Nanobody design against a Flavobacterium DinB family protein

The target is a DinB family protein from Flavobacterium sp. The site spans several helices and neighbouring loops, and includes a histidine cluster, hydrophobic side chains and charged residues. All structures and binding outcomes here are computed, and none has been checked by experiment.

Target sequence: MSQNFLITTSLRNWEEQNKRLLNLVDYLSDEQLKSEIAPTKNTGIYLLGHLAAINYGMIVLFGLAENPQPQLDTIFLFNADKAITHNYKVSNLREVLTQSIKDLGEKLKLLTDLDWLDRHNNISVEEFKTQPHRNKINVLVNRTLHLSYHLGQLSLLKK

Starting nanobody: QVQLQESGGGLVQAGGSLRLSCAASGTTESIEAGGWYRQAPGKEREFVAAIIRRRYTYYADSVKGRFTISRDNAKNTVYLQMNSLKPEDTAVYYCAVALDNGFEAEDFRYWGQGTQVTVSS

Backbone model:
Amino acid sequence: MSQNFLITTSLRNWEEQNKRLLNLVDYLSDEQLKSEIAPTKNTGIYLLGHLAAINYGMIVLFGLAENPQPQLDTIFLFNADKAITHNYKVSNLREVLTQSIKDLGEKLKLLTDLDWLDRHNNISVEEFKTQPHRNKINVLVNRTLHLSYHLGQLSLLKK
Amino acid sequence: QVQLQESGGGLVQAGGSLRLSCAASGTTESIEAGGWYRQAPGKEREFVAAIIRRRYTYYADSVKGRFTISRDNAKNTVYLQMNSLKPEDTAVYYCAVALDNGFEAEDFRYWGQGTQVTVSS
């Protein structure tokens, strides 16, 4: 258990937003998830894959494991919705998202308080000397904000 | 205003090579992420490669092992070395950059006009 209350609070916020996300996704039907959140905007299924890709990207950023599903980056992160033909069904993406949250959550427990204050993998030791804010806890907070942004978008599907 | 200029496109036979360049001007900020996208006629624009900061590279499966993305920080320039070219690589190639934090396609706010790559069989 972390002794730093700011780290503990940040982790609790991440867990709470994921709980809200999973509750919303469970509430939404497959048909709702296939729909665009607004005309010409991303579909629910794209956002599920997108959030899963982000979760596995965090595991890599924190130096905790290799990305177990790197194809998600091509389909759901670096390409626009529908730019890549893929065979994922809604049920597959529900499972991928849920598993990505679980996998990341288990891996986060391996980080010590000092690890959280250390640089993430996309920043070099040299860059960190002049940009000390580019640490793992900053990534967690930033990705929690990003998650909450997409949670708000997904809520538009409830109708 | 930030401007991107692509160069290095053209016509090449299958199996050949081309090197694309993308030079950023109109800014004093360093490129955080550089990327290449392509669009064939009648298709959606699709991701080809990205480089985050200096070293973290990402590639579409269709080009992995054949294409190499790199950057020159001093020249604010991103490169795409394309080897073993195939007819299906024929497309307009667009350079894109992010100047602050770049983790995803939406972070690429600056785009070039595109350069044509045509690979004949």
């Amino acid at each position: 258990m972390s002794q730093n209350f700011l780290i503990t609070t940040s982790l609790r916020n991440w867990e709470e937003q994921n709980k809200r996300l999973l509750n919303l996704v469970d509430y939404l039907s497959d048909e709702q998830l296939k729909s665009e959140i607004a005309p010409t905007k991303n579909t629910g299924i794209y956002l599920l894959g997108h959030l899963a890709a982000i979760n596995y990207g965090m595991i890599v950023l924190f130096g905790l494991a290799e990305n177990p599903q790197p194809q998600l980056d091509t389909i759901f992160l670096f390409n626009a919705d529908k730019a890549i033909t893929h065979n994922y069904k809604v049920s597959n993406l529900r499972e991928v998202l849920t598993q990505s949250i679980k996998d990341l959550g288990e891996k986060l427990k391996l980080l010590t308080d000092l690890d959280w204050l250390d640089r993430h993998n996309n920043i070099s030791v040299e860059e960190f000397k002049t940009q000390p804010h580019r640490n793992k806890i900053n990534v967690l907070v930033n990705r929690t904000l990003h998650l909450s942004y997409h949670l708000g978008q997904l809520s538009l599907l409830k109708k | 205003q930030v401007q991107l200029q692509e160069s290095g496109g053209g016509l090449v036979q299958a199996g050949g090579s081309l090197r694309l360049s993308c030079a950023a001007s109109g800014t004093t900020e360093s490129i955080e992420a550089g990327g290449w996208y392509r669009q064939a006629p009648g298709k959606e624009r699709e991701f080809v490669a990205a480089i985050i900061r200096r070293r973290y590279t990402y590639y579409a499966d269709s080009v992995k092992g054949r294409f190499t993305i790199s950057r020159d920080n001093a020249k604010n320039t991103v490169y795409l070395q394309m080897n073993s070219l195939k007819p299906e690589d024929t497309a307009v190639y667009y350079c894109a950059v992010a100047l602050d934090n770049g983790f995803e396609a939406e972070d690429f706010r600056y785009w070039g006009q595109g350069t044509q790559v045509t690979v004949s069989s």

Numbering is sequential along each chain, with no antibody scheme. At the start, binder Tyr37, Phe47, Tyr58 and Ala105 surround target Phe78. In CDR3, Phe103 rests against target Arg143, and Glu104 hydrogen-bonds to target His50 and His146. CDR2 meets target Asn122 and Glu127, while Glu32 of CDR1 pairs with target Arg134. Each variant is made from, and compared with, the best design so far.

1. Variant R53E, Y56N gives a predicted affinity gain. In CDR2, Arg53 pairs with target Glu127 but sits near the like-charged Arg134, whereas Glu53 pairs with target Arg143 and touches Leu61. Binder Asn56 gives up most of the tyrosine's contact with target Asn122. Better charge matching may explain the gain, though neither change is tested alone. Both are carried forward.

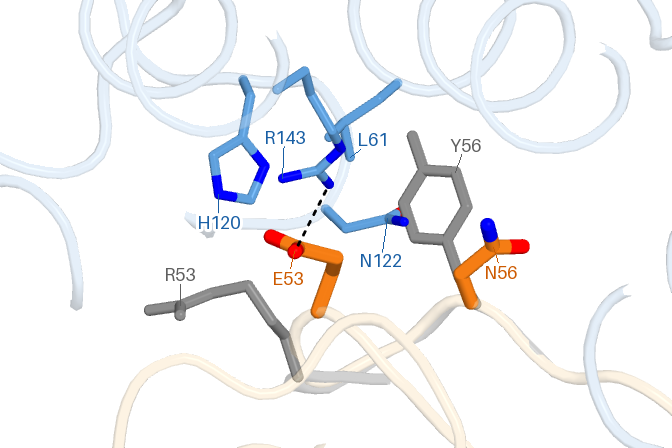
R53E and Y56N near target Leu61, Asn122 and Arg143, with old side chains in gray overlaid on the new pose, new ones in orange and target residues in blue. Dashes in these pictures mark polar contacts in a single prediction; the discussion ignores those that don't recur across predictions.

2. With A50F and R54K, this binder is predicted to grip the target far worse. No reliable pose emerges. Binder Ala50 lies against target Phe78, where a phenyl ring may not fit, and lysine may not reproduce binder Arg54's bonds to target Glu127 and Gln131.

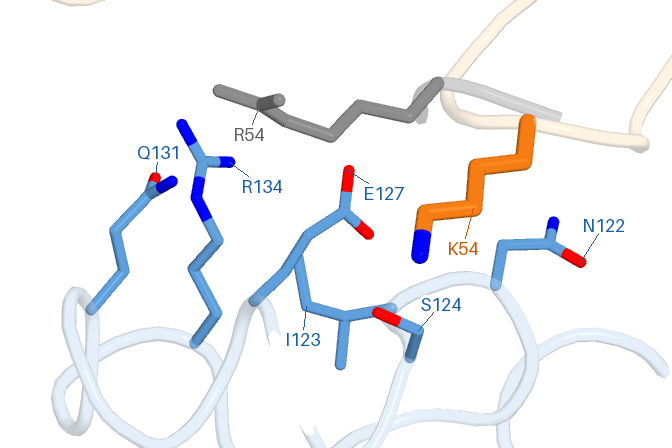
R54K, overlaid on the earlier pose, near target Glu127, Gln131 and Arg134.

3. Bottom line on I52E and R55L: much poorer predicted binding. The binder cannot be placed with confidence. Its Ile52 touches target Phe78, probably a poor neighbour for a charge, and leucine cannot make the salt bridge from binder Arg55 to target Glu127.

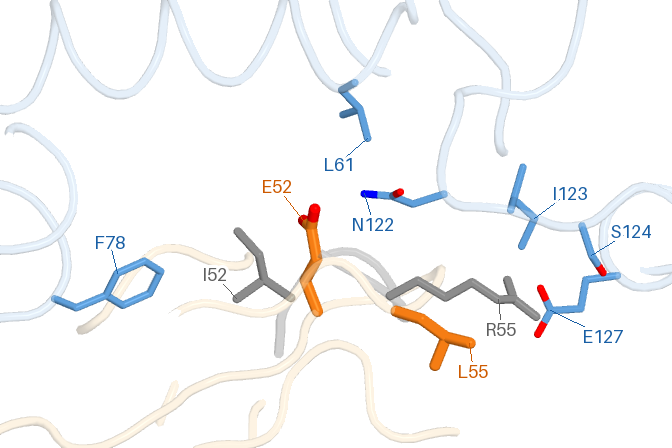
I52E and R55L, overlaid on the earlier pose, near target Phe78, Asn122 and Glu127.

4. Variant E53I, F103D gives a large predicted affinity loss. The pose is uncertain, but isoleucine cannot keep the salt bridge to target Arg143. Aspartate also puts a short, charged group where binder Phe103 covers target Ile54, Arg143 and His146.

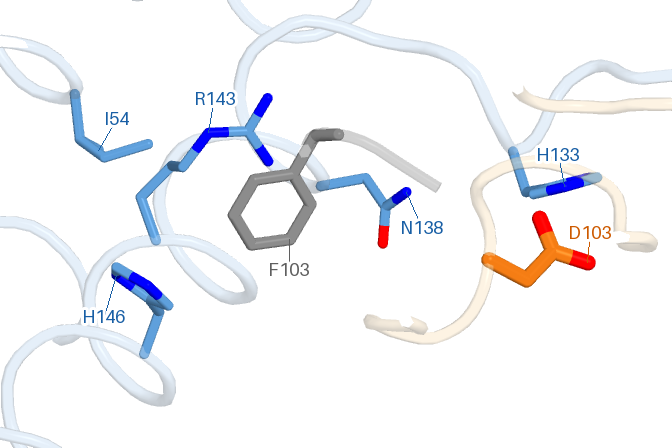
F103D, overlaid on the earlier pose, near target Ile54, Arg143 and His146.

5. With R55S and E104D, the modelled grip on the target weakens. Binder Ser55 only grazes target Asn122 and lacks arginine's salt bridge to Glu127. Binder Asp104 keeps the hydrogen bond to target His50 but loses His146, plausibly because it is a carbon shorter.

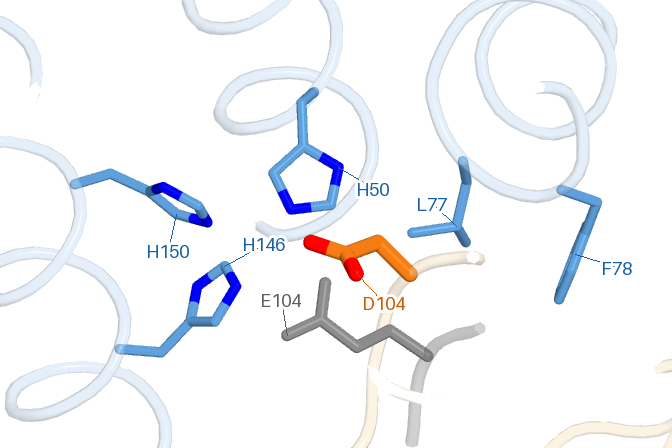
E104D beside target His50, Leu77, His146 and His150.

6. Bottom line on A105S and E106T: far poorer computed binding. In CDR3, Ala105 touches target Phe78, while Glu106 only brushes target Tyr149 and His150. The variant has no dependable pose. A hydroxyl may be unwelcome beside the ring, but these contacts hardly explain so large a loss.

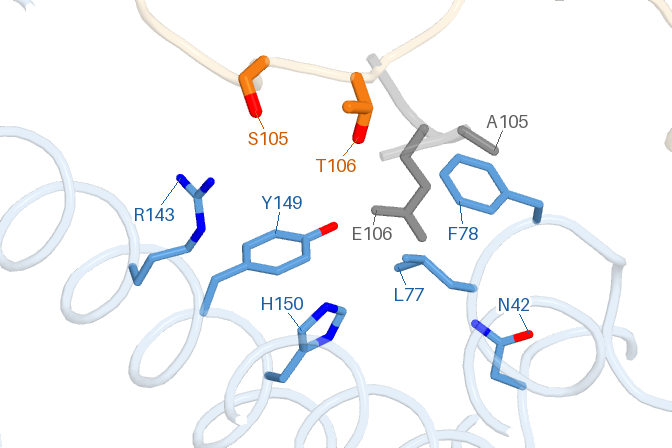
A105S and E106T, overlaid on the earlier pose, near target Phe78, Tyr149 and His150.

7. Variant I52L, Y58W shows a steep drop in predicted affinity. Binder Ile52 and Tyr58 both lean on target Phe78, and the tyrosine also meets Asp73. The replacements are chemically similar, yet no convincing pose results, suggesting that shape matters here as well as hydrophobicity.

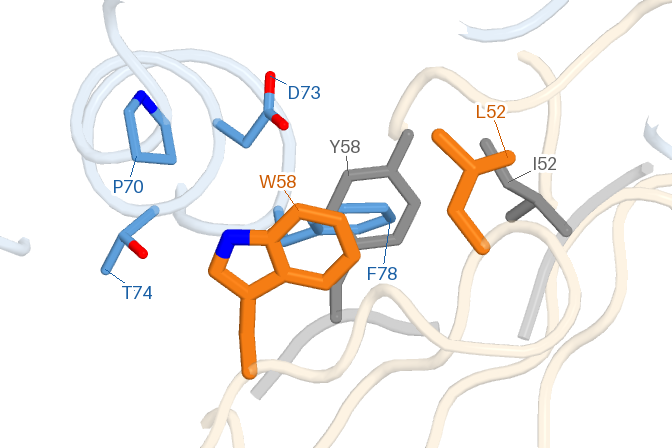
I52L and Y58W near target Asp73 and Phe78.

8. With R55H and Y58F, this binder is expected to hold the target less well. Binder His55 hydrogen-bonds to target Glu127 and Arg134, replacing arginine's salt bridge, and binder Phe58 keeps target Phe78 but loses Asp73. The pose shifts, separating binder Glu32 from target Arg134 and binder Ile52 from target Phe78. Any of these losses could contribute.

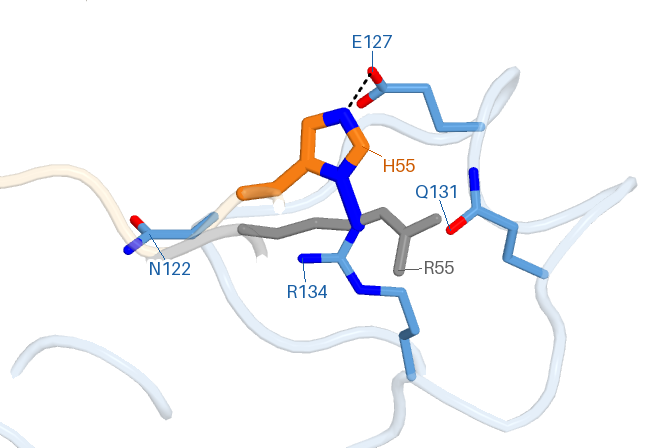
R55H near target Glu127 and Arg134, with the old binder overlaid on the new pose.

9. Bottom line on F103Y and E104Q: poorer predicted binding. The binder's placement is unresolved. Tyrosine adds a hydroxyl near the hydrophobic target Ile54, and glutamine removes the charge facing target His50 and His146, so either could be responsible.

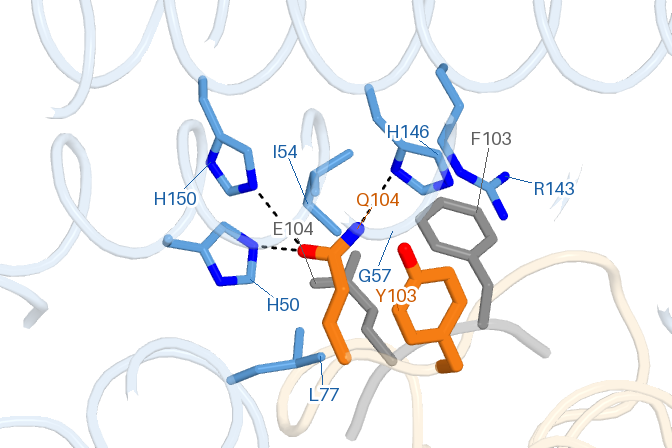
F103Y and E104Q near target His50, Ile54 and His146.

10. Variant E53R, R55G gives a predicted affinity loss. In a shifted pose, binder Arg53 trades the pairing with target Arg143 for Glu127 and is again close to Arg134. Binder Gly55 makes no lasting contact. This fits a preference for acid at binder position 53, although the glycine confounds the test.

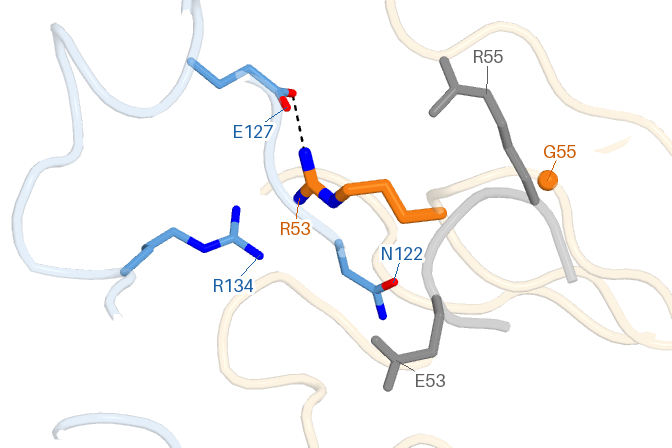
E53R and R55G near target Asn122, Glu127 and Arg134, with the old binder overlaid on the new pose.

11. With N101W and A105I, this binder is predicted to grip the target far better. In CDR3, Asn101 scarcely reaches target Asn142, whereas Trp101 joins Ile105 against target Phe78. The pose shifts, adding hydrogen bonds from binder Glu104 to target His150 and from the binder's Phe103 backbone to target His50. Fuller burial of target Phe78 probably helps outweigh the lost salt bridges from binder Glu32 and Glu53 to target Arg134 and Arg143, respectively. Both changes are carried forward.

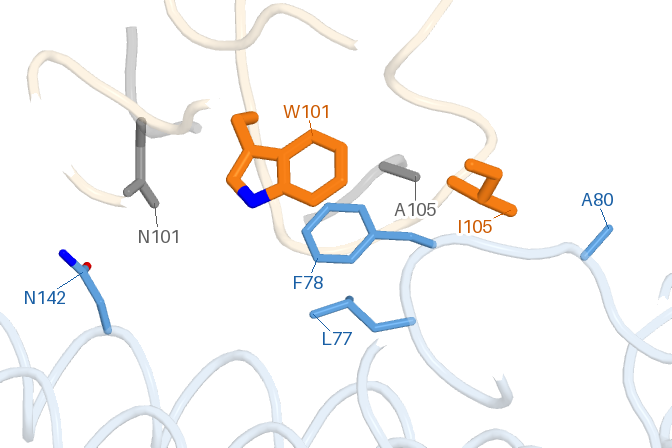
N101W and A105I near target Leu77, Phe78, Ala80 and Asn142.

12. Bottom line on Y58E and G102A: much poorer modelled binding. Binder Glu58 still touches target Phe78, but brings a negative charge close to Asp73. Binder residue 102 only skims target His146 before and after, so repulsion and the missing aromatic ring are the likelier causes.

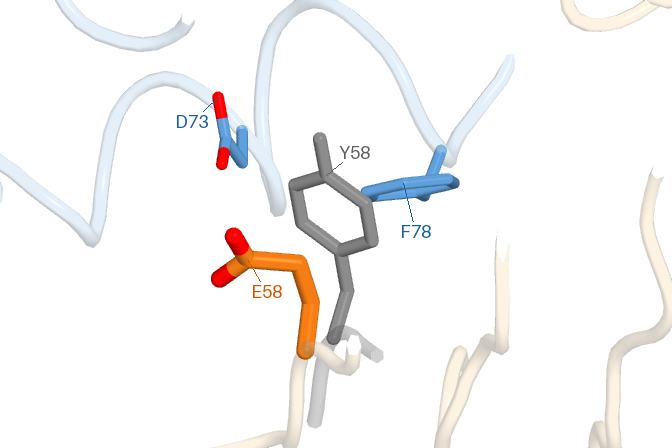
Y58E beside target Asp73 and Phe78.

13. Variant I52D, G102P gives a large predicted affinity loss. No trustworthy pose is found. As in variant 3, an acid replaces the binder isoleucine beside target Phe78, and proline may also distort CDR3 where glycine allows it to flex.

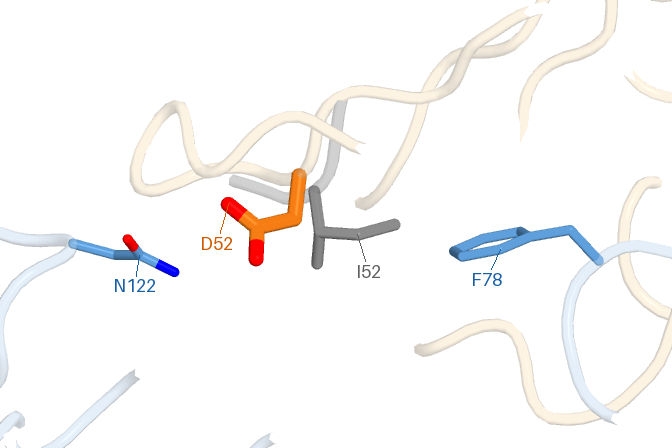
I52D, overlaid on the earlier pose, near target Phe78 and Asn122.

14. With N56F and F103L, the computed grip on the target improves. Binder Asn56 touches only target Asn122, while Phe56 also reaches target Val60, Leu61 and Asn121. The binder backbone at 55 and 56 now hydrogen-bonds to target Asn122. Binder Leu103 keeps the phenylalanine's contacts, Trp101 adds target Leu77, and Glu104 gains a bond to target His50. The new hydrophobic cover plausibly helps, but the changes are not separated. Both are carried forward.

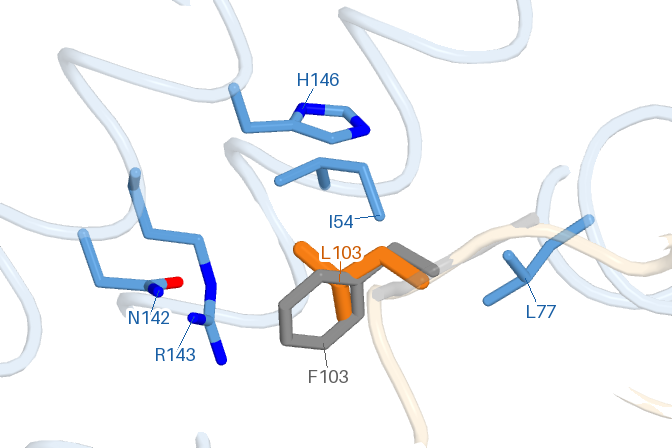
F103L among target Ile54, Arg143 and His146.

15. Bottom line on E53Q and L103S: far poorer expected binding. The variant has no settled pose. Glutamine cannot form the salt bridge that binder Glu53 now makes with target Arg134, and serine is probably too small and polar to replace leucine against target Ile54.

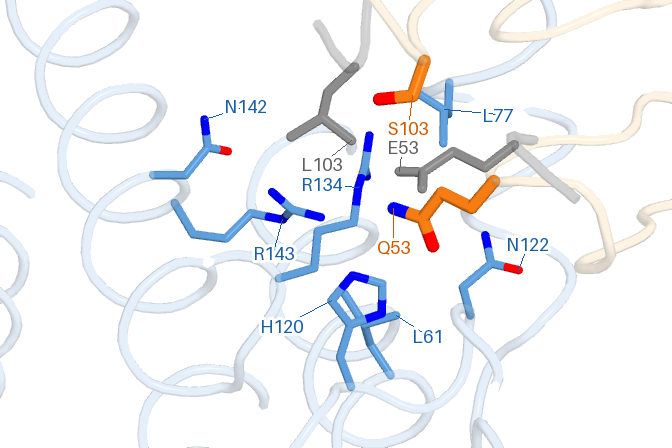
E53Q and L103S, overlaid on the earlier pose, near target Arg134 and Arg143.

16. Variant A50V, L103A sharply lowers predicted affinity. Binder Val50 still meets target Phe78. Binder Ala103 keeps its backbone bond to target His50 but no longer reaches Ile54, Arg143 or His146, and binder Phe56 leaves target Val60, Leu61 and Asn121. Position 103 seems to need bulk, though crowding by valine may contribute.

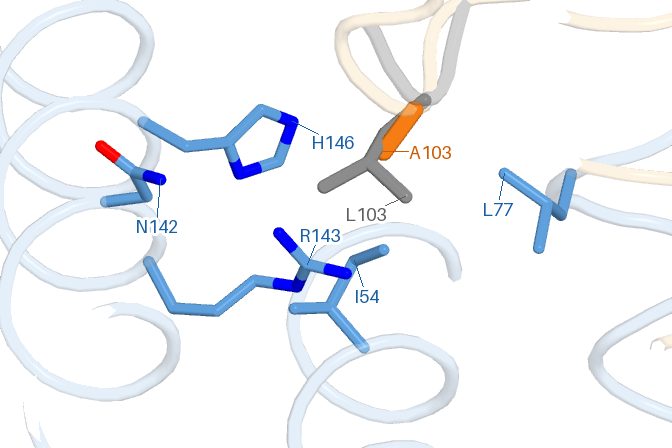
L103A near target Ile54, Arg143 and His146.

17. With I105L and F108I, this binder is predicted to hold the target far less well. Binder Leu105 retains target Phe78, Asn79 and Ala80, and binder Ile108 loses only a marginal touch on Phe78. These local contacts explain little. Elsewhere, binder Ile52, Arg55 and Tyr58 lose contacts with target Phe78, Asn122 and Asp73, respectively, suggesting an indirect effect on CDR2.

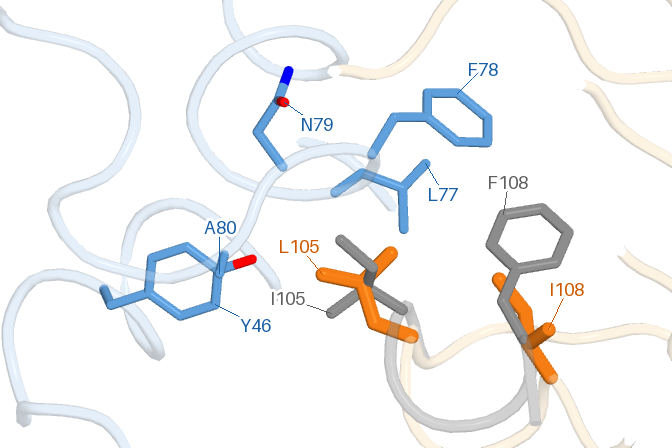
I105L and F108I near target Phe78, Asn79 and Ala80.

18. Bottom line on E29D and E104D: poorer computed binding. Residue 29 in CDR1 has no stable target contact in either form. Binder Asp104 bonds to target His50 and His150 but misses His146, as in variant 5, again suggesting that glutamate's reach matters.

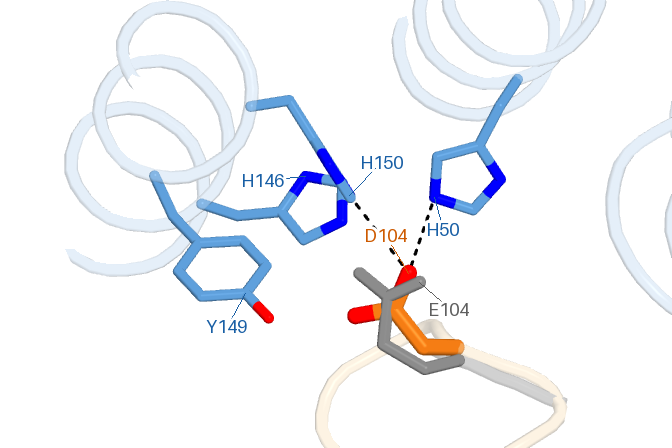
E104D beside target His50, His146 and His150.

The best design overall is variant 14, which differs from the start by R53E, Y56F, N101W, F103L and A105I. It has a confidently modelled interface and is predicted to bind far better than the starting nanobody.

Final sequence: QVQLQESGGGLVQAGGSLRLSCAASGTTESIEAGGWYRQAPGKEREFVAAIIERRFTYYADSVKGRFTISRDNAKNTVYLQMNSLKPEDTAVYYCAVALDWGLEIEDFRYWGQGTQVTVSS

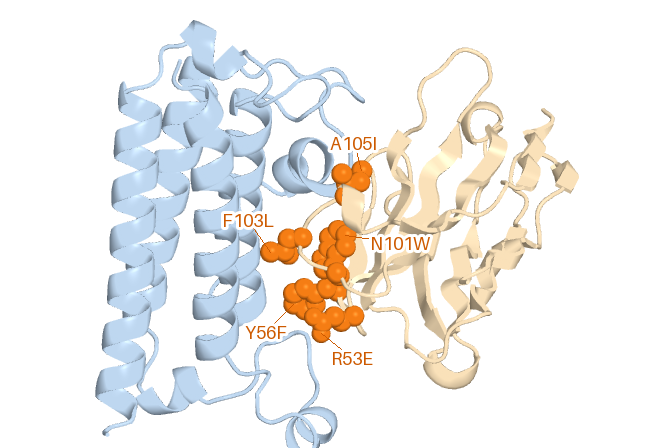
The whole final complex, with the target pale blue, the binder pale orange and side chains that differ from the start as orange spheres.

The predictions favor a close-fitting hydrophobic enclosure for target Phe78, built from binder Tyr37, Phe47, Ala50, Ile52, Tyr58, Trp101 and Ile105. At the target's His50, His146 and His150, they favor a full-length glutamate at binder position 104, next to a sizeable nonpolar side chain at 103 that covers target Ile54. In CDR2, they favor an acid at 53 facing the target's arginines, arginines at 54 and 55 near target Glu127 and Asn122, and phenylalanine at 56 reaching target Val60 and Leu61.

On the binder, the predictions argue against acids at 52 or 58, extra bulk at 50, small or polar residues at 103, and a shortened or neutral side chain at 104. Even isoleucine-to-leucine swaps around target Phe78 accompany large predicted losses. Because every variant carries two changes, these preferences for individual positions remain inferences.